The target is TsaE from Flavobacteriaceae, a protein involved in making the tRNA modification threonylcarbamoyladenosine. The site is largely helical, with hydrophobic Ile84, Leu88 and Leu113 set among acidic side chains.

Target sequence: MKERFELQRLEEIANTVIHTASSKIICLYGPMGAGKTTLVKAIIKSLGGIDRGNSPTFSLVNEYHDANGQVLAYHFDFYRIDHIDEVLDLGFEDYLYSGAWVFIEWPEKVEELLDVGFDRIHLQIIDENTRAIEFFPS

Starting design, a 72-residue helical minibinder: NPRYTEEDLDELYKNIQEARERYDEAEANVEGAEGEEDYIEKKAELKEAVGELRDAYREYRYVKARLEAQNQ

The two are predicted to dock like this:
């Protein structure tokens, strides 16, 4: 998928990602404010995910469950990590093999750890209400 | 089911520190790479160092969890 879209169409974009994904592991690239977090939340909502509440301050991962209480997705944001040790001490690889959806913002610092197939989303800011998305299934 | 000791955990922690040093060196080497061929070589070395560091952490976390279960 390669498309410009207005933010009002975010749910439609999220559904397209779900139906065309080749991996449950999805890396999101783009500048601050491009809508990566907003898109991840839209995808998780379309999957039927329920936010289990606020993660602790400094948490690198948010966990989402389905209506049955099973883990549906993990959402990582690596913007603020200083060292790869923080990721490794978390046991990041265990999440990759969990069978849940795994969404990774700012994945550049952990790409060397991704020894499994993953999909890529690139977001760009066109203007205040418009984004460009490129989706690369693996 | 093997029994683990605090000495086993201490040794694994030392292995993390050694792997971390190799990772830091490999990362610095990528930053100092000159030209595309040198960069590719240094990136391959970094990938190997990342794998070693990951494996050291994995073993440490496994033994730590087992040791904690033994002490309950």
């Amino acid at each position: 998928m390669k498309e410009r879209f207005e933010l009002q169409r975010l749910e439609e974009i999220a559904n397209t990602v779900i139906h065309t994904a080749s991996s449950k592991i999805i890396c999101l690239y783009g500048p601050m404010g491009a809508g990566k977090t907003t898109l991840v939340k839209a995808i998780i909502k379309s999957l039927g995910g329920i936010d289990r509440g606020n993660s602790p301050t400094f948490s690198l991962v948010n966990e989402y469950h389905d209506a049955n209480g099973q883990v549906l997705a993990y959402h990582f944001d690596f913007y603020r990590i200083d060292h790869i040790d923080e990721v490794l001490d978390l046991g990041f690889e265990d999440y990759l093999y969990s069978g849940a959806w795994v969404f990774i913002e700012w994945p550049e610092k952990v790409e060397e750890l991704l020894d499994v197939g993953f999909d890529r989303i690139h977001l760009q800011i066109i203007d205040e209400n418009t984004r460009a998305i490129e989706f690369f299934p693996s | 089911n093997p029994r683990y000791t605090e000495e086993d955990l201490d040794e694994l922690y030392k292995n993390i520190q050694e792997a971390r040093e190799r990772y830091d060196e490999a990362e610095a080497n990528v930053e100092g790479a000159e030209g595309e061929e040198d960069y590719i070589e240094k990136k391959a070395e970094l990938k190997e160092a990342v794998g070693e560091l990951r494996d050291a952490y994995r073993e440490y976390r496994y033994v730590k969890a087992r040791l904690e279960a033994q002490n309950q």

All structures and outcomes here are computed, and none has been tested experimentally. Residues named below with numbers of 83 or higher are the target's; the rest are the binder's. Each variant is compared with the parent, the best design so far.

## Variant 1

Q: Binder Arg20, in helix 1, forms a salt bridge with target Asp85. In helix 2, Leu53 packs against Leu88 and Arg58 pairs with Glu93. What does R20E/L53F/R58F do?

A: Predicted binding is much weaker, with no reliable pose. Removing two salt bridge partners and placing an acid near Asp85 probably both cost something.

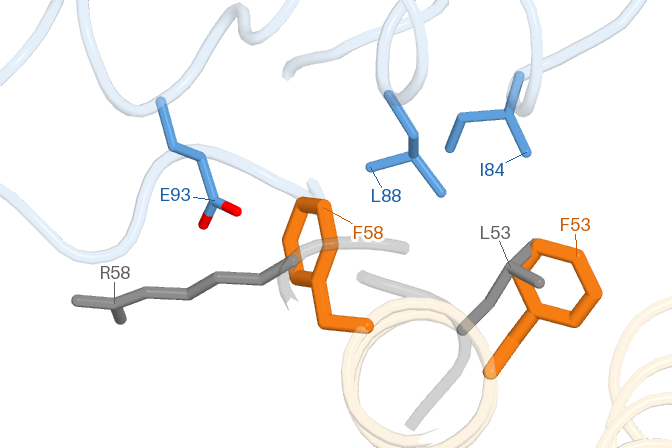
L53F and R58F near target Ile84, Leu88 and Glu93, with old side chains gray, new ones orange and target residues blue. The close-ups each come from a single predicted structure, whose polar contacts are dashed; the text counts only contacts that most of the models share.

## Variant 2

Q: Leu12 makes no steady contact, Leu53 meets target Leu88, and Tyr57 hydrogen-bonds to Asp85 while lying against Leu88 and Asp89. How does L12A/L53Y/Y57W fare?

A: It is expected to hurt, and the binder's placement becomes uncertain. Two enlarged neighbors may crowd Leu88.

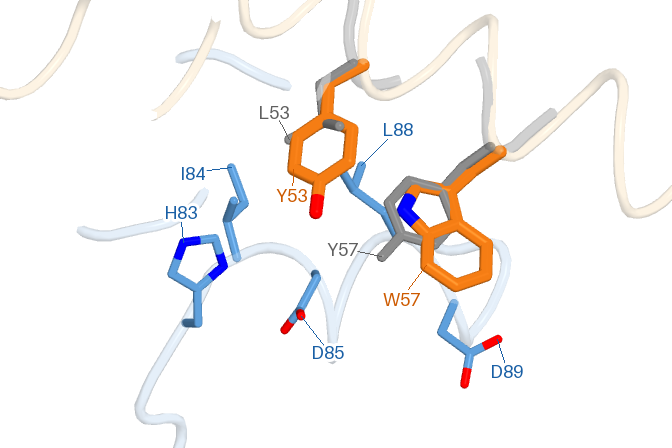
Y57W and L53Y near target Asp85, Leu88 and Asp89.

## Variant 3

Q: Val50 touches target Ile84, Glu112 and Leu113, Arg54 pairs with Glu93 and Asp115, and Tyr57 bonds to Asp85. What follows from V50W/R54E/Y57L?

A: Predicted affinity is far lower, and no clear pose emerges. Glu54 would face acids, leucine cannot replace tyrosine's hydrogen bond, and tryptophan may overfill position 50.

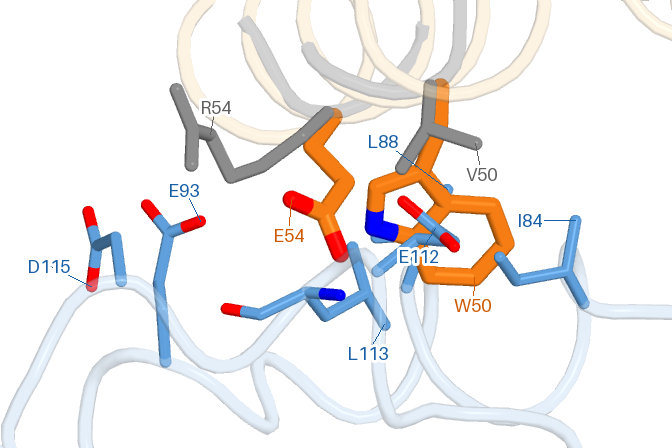
R54E and V50W laid onto the parent's pose, near target Glu93, Leu113 and Asp115.

## Variant 4

Q: Tyr23 rests on target Ile84, Tyr57 on Asp85, Leu88 and Asp89, and Arg58 pairs with Glu93. What about Y23Q/Y57I/R58K?

A: It is predicted to destabilize the complex greatly, leaving no dependable pose. Lysine keeps the charge, so losing both aromatic rings seems the likelier cause.

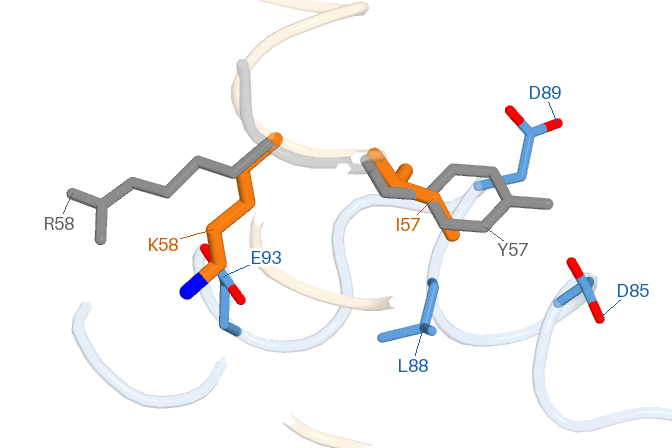
Y57I and R58K laid onto the parent's pose, near target Asp85, Leu88 and Glu93.

## Variant 5

Q: Arg54 touches target Leu88 and pairs with Glu93 and Asp115, while Tyr57 bonds to Asp85. What is the effect of R54N/Y57W?

A: It is predicted to strengthen binding and becomes the parent. Asn54 gives up the salt bridges but hydrogen-bonds to Glu93 and packs against Leu88 and Leu113. Trp57 keeps tyrosine's contacts, and Arg20, Tyr23 and Asp24 now reach His83. The broader ring may fit well beside a shorter neighbor, though neither change is isolated. Y57W alone evidently does not explain variant 2.

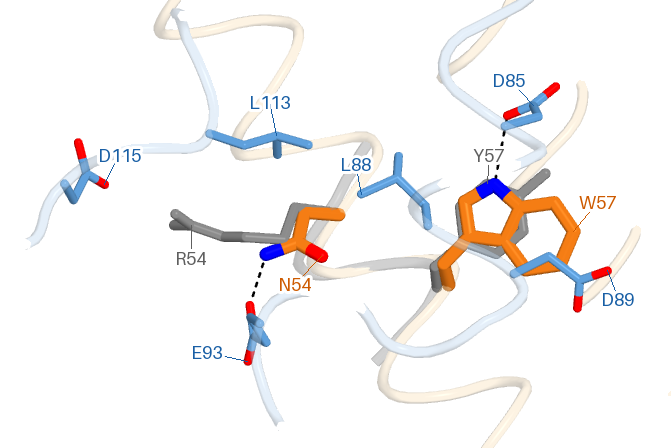
Y57W and R54N near target Asp85, Leu88, Glu93 and Leu113.

## Variant 6

Q: Asn1 lies in a loop without steady target contact, and Leu46 in helix 2 leans on target Glu112. Does N1S/L46M matter?

A: Predicted binding is essentially unchanged, and the parent stays. Met46 only grazes Glu112, and Tyr23 loses His83, suggesting that these contacts are minor.

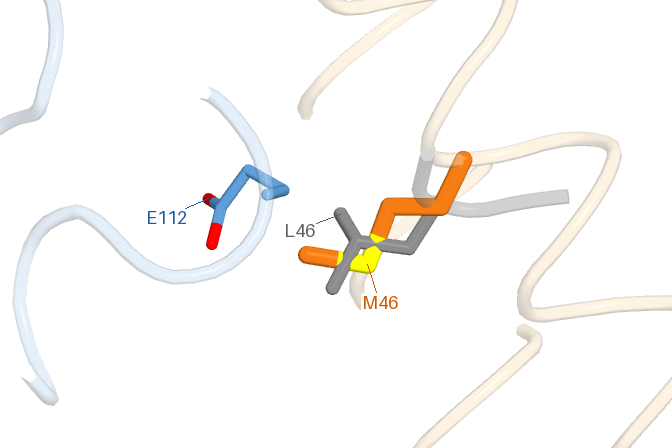
L46M beside target Glu112.

## Variant 7

Q: Arg20 touches target His83 and pairs with Asp85, and Tyr23 covers His83 and Ile84. How does R20K/Y23G compare?

A: It is expected to hurt badly, and no pose is trustworthy. Glycine removes the ring and may loosen helix 1, while lysine may mimic arginine imperfectly.

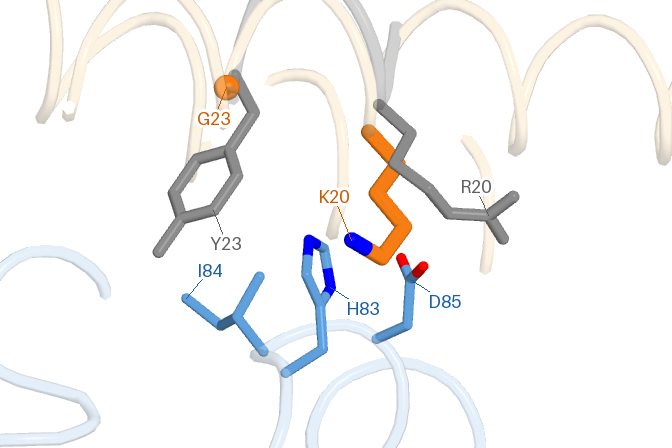
R20K and Y23G laid onto the parent's pose, near target His83, Ile84 and Asp85.

## Variant 8

Q: Lys43 pairs with target Glu111 and Glu112. Arg61 pairs with Asp94, bonds to the Leu88 backbone and touches Asp89 and Gly91. What does K43V/R61P do?

A: Predicted affinity is much lower, with no settled pose. Both ends of the contact strip on helix 2 lose a positive charge, and proline may distort the helix.

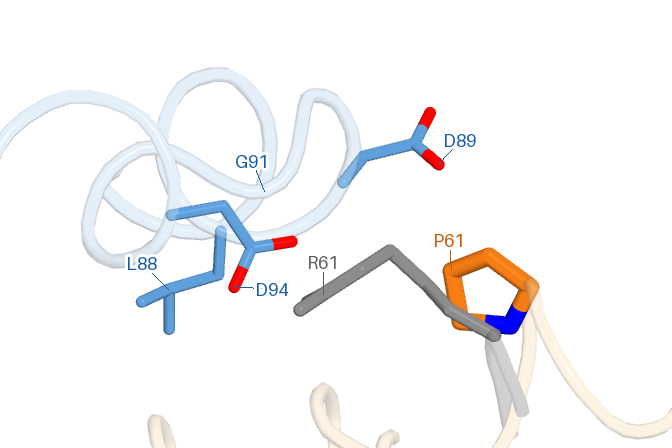
R61P laid onto the parent's pose, near target Leu88, Asp89, Gly91 and Asp94.

## Variant 9

Q: Asp24 hydrogen-bonds to target His83, and Val50 sits against Ile84, Glu112 and Leu113. What comes of D24E/V50Q?

A: It is predicted to weaken binding sharply, leaving the pose unresolved. Polar glutamine probably suits this hydrophobic spot poorly, and the longer acid may miss His83.

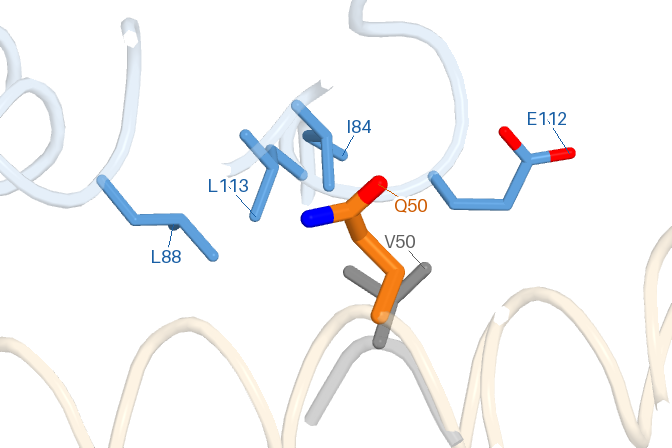
V50Q laid onto the parent's pose, near target Ile84, Glu112 and Leu113.

## Variant 10

Q: Neither Asn15 nor Glu27, both in helix 1, steadily touches the target. What happens with N15P/E27K?

A: Predicted binding is much stronger, making this the new parent. Lys27 pairs with Glu112, Tyr23 packs against and hydrogen-bonds to that same residue, and Arg61 reaches Glu93. Lys43 loses Glu112, and Val50 loses Ile84. Reversing a charge near an acidic surface plausibly helps, although Pro15, still without contact, could act through helix shape.

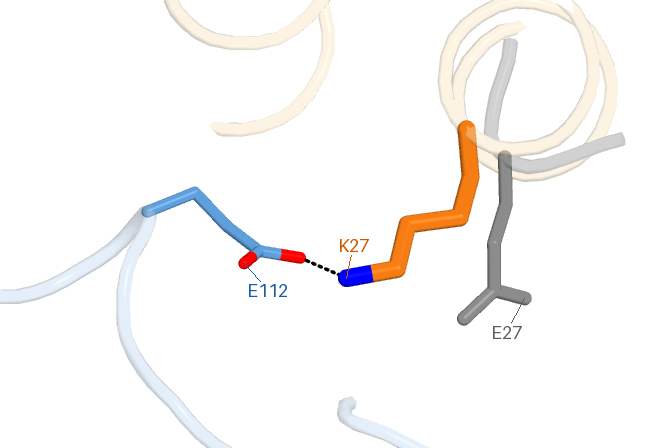
E27K beside target Glu112.

## Variant 11

Q: Leu12 and Gln17 have no steady target contact, and Leu46 rests on target Glu112. How does L12A/Q17E/L46M fare?

A: It is predicted to stabilize the complex and is carried forward. Met46 still rests on Glu112, Ala12 and Glu17 make no steady contact, Arg61 gains packing against Asp89, and Lys27 loses its salt bridge. These contacts do not explain the gain. With L12A also tolerated here, L53Y becomes the main suspect in variant 2.

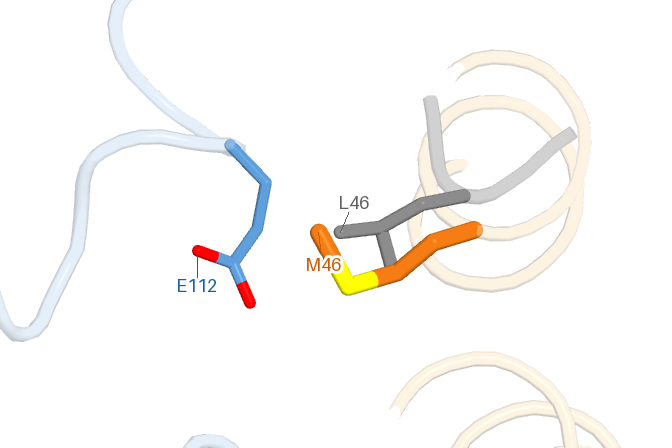
L46M next to target Glu112.

## Variant 12

Q: Lys47 pairs with target Asp115, and Arg61 engages Asp94 and the Leu88 backbone. What does K47R/R61F bring?

A: Predicted binding is far weaker, without a credible pose. Position 47 stays positive, so suspicion falls on phenylalanine, which can make neither of Arg61's polar bonds.

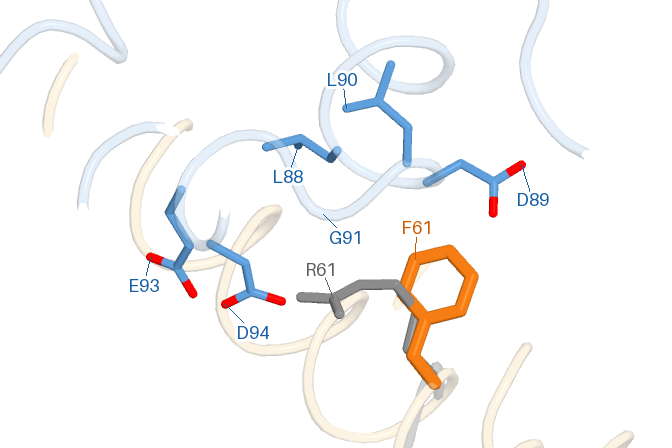
R61F laid onto the parent's pose, near target Leu88, Gly91 and Asp94.

## Variant 13

Q: Leu53 and Asn54 both touch target Leu88, and Asn54 bonds to Glu93. What is the result of L53I/N54H?

A: It is expected to hurt severely, and the binder finds no firm placement. Isoleucine's branching near the backbone or histidine's bulk may spoil the fit around Leu88.

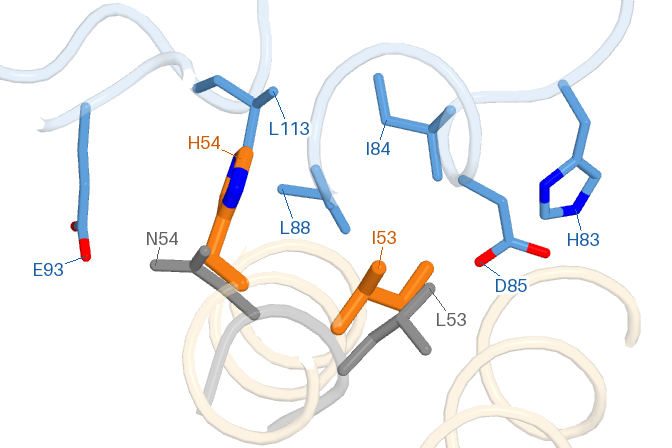
N54H and L53I laid onto the parent's pose, near target Leu88 and Glu93.

## Variant 14

Q: Met46 touches target Glu112, Leu53 touches Leu88, and Trp57 covers Leu88 and Asp89 while bonding to Asp85. What about M46K/L53V/W57F?

A: Predicted affinity falls steeply, and the pose is undetermined. Smaller side chains probably cover Leu88 less well, and phenylalanine offers Asp85 no hydrogen bond.

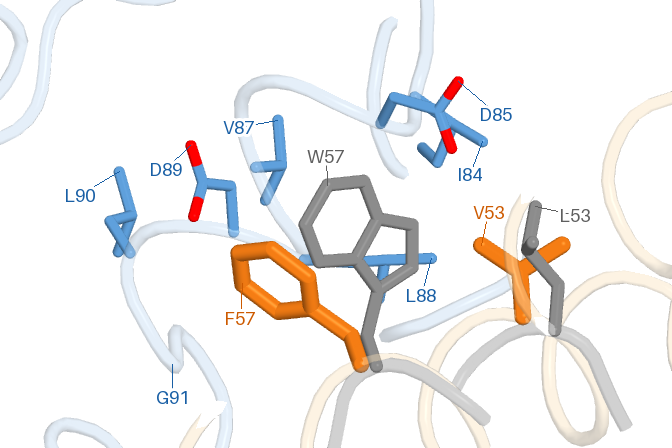
W57F and L53V laid onto the parent's pose, near target Asp85, Leu88 and Asp89.

## Variant 15

Q: Asp24 bonds to target His83, Lys43 pairs with Glu111, and Leu53 meets Leu88. What does D24L/K43F/L53F do?

A: It is predicted to weaken binding greatly. The pose shifts, with Phe53 spreading over Ile84, Asp85 and Leu88, Phe43 just brushing Glu112, and Leu24 making no steady contact. Arg20 and Tyr23 leave His83, and Arg20 stops packing against Asp85. The added hydrophobic contact apparently cannot repay these losses.

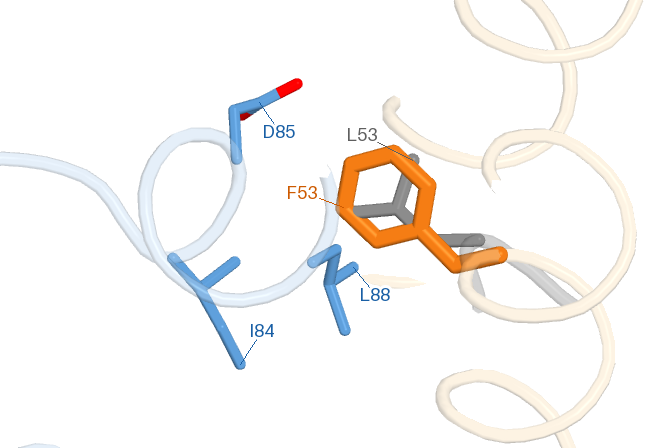
L53F near target Ile84, Asp85 and Leu88.

## Variant 16

Q: Asp24 bonds to target His83, and Lys47 pairs with Asp115. How does D24Y/K47Q compare?

A: Predicted binding is much weaker, and no convincing pose remains. Tyrosine may be too bulky beside His83, and neutral glutamine cannot form the salt bridge.

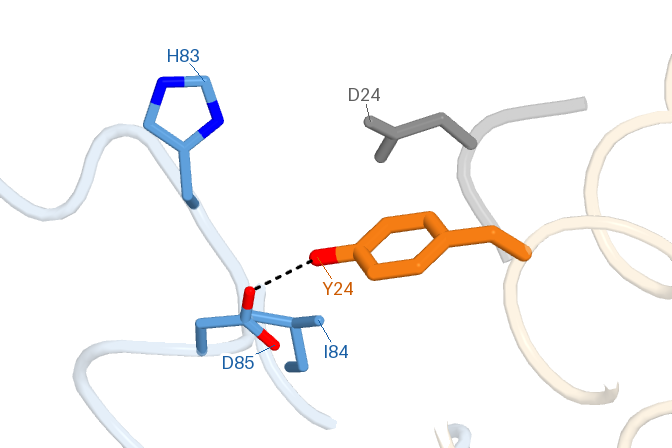
D24Y near target His83, Ile84 and Asp85.

## Variant 17

Q: Asp24 bonds to target His83, and Arg58 pairs with Glu93. What follows from D24L/R58N?

A: It is predicted to destabilize the complex considerably. Neither new residue holds a target contact, and Arg20 and Tyr23 lose the same packing as in variant 15. Both variants contain D24L, suggesting that Asp24 helps seat helix 1, though losing Arg58 may also count.

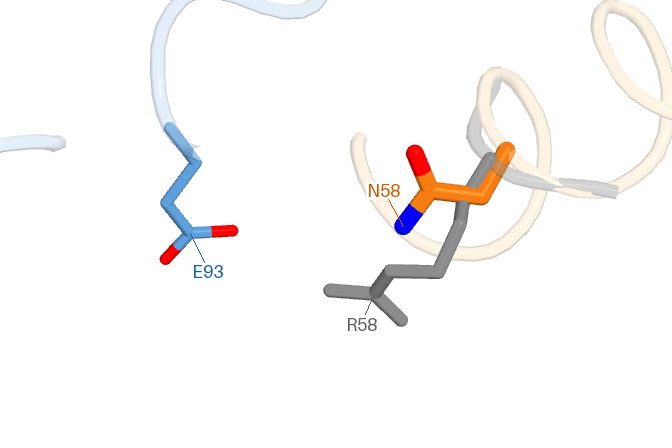
R58N near target Glu93.

## What the predictions favor

The best design is variant 11, carrying L12A/N15P/Q17E/E27K/L46M/R54N/Y57W. Its interface is confidently modelled, and its predicted binding is much stronger than the start's.

Final sequence: NPRYTEEDLDEAYKPIEEARERYDEAKANVEGAEGEEDYIEKKAEMKEAVGELNDAWREYRYVKARLEAQNQ

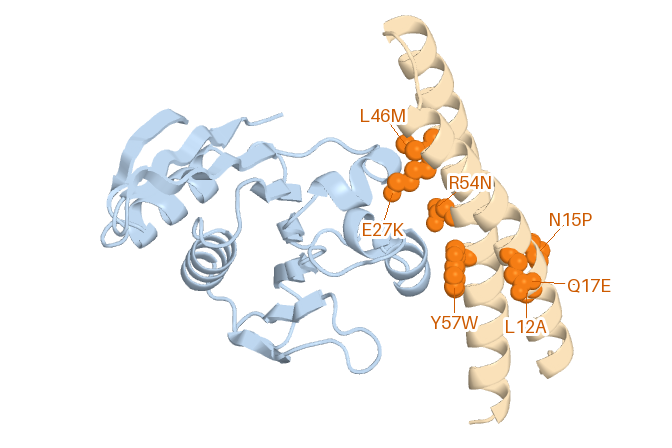
The final complex, with the target pale blue, the binder pale orange and side chains that differ from the start as orange spheres.

The predictions favor a closely fitted center on helix 2. That means small, hydrophobic Val50 against target Leu113, Leu53 against Leu88, compact, polar Asn54 bonding to Glu93, and an aromatic hydrogen-bond donor such as Trp57 at Asp85. On helix 1, they favor Tyr23 spanning His83, Ile84 and Glu112, with Asp24 bonding to His83.

Around this center, they favor positive side chains facing the target's acids: Arg20 for Asp85, Lys43 for Glu111, Lys47 for Asp115, Arg58 for Glu93 and Arg61 for Asp94. Lysine at 27 may also help, even without a lasting salt bridge.

Because changes came in groups, each preference is an inference. The predictions argue against removing those positive charges, stripping the rings at 23 and 57, replacing Asp24, putting a bulky or polar residue at 50, or reshaping Leu53.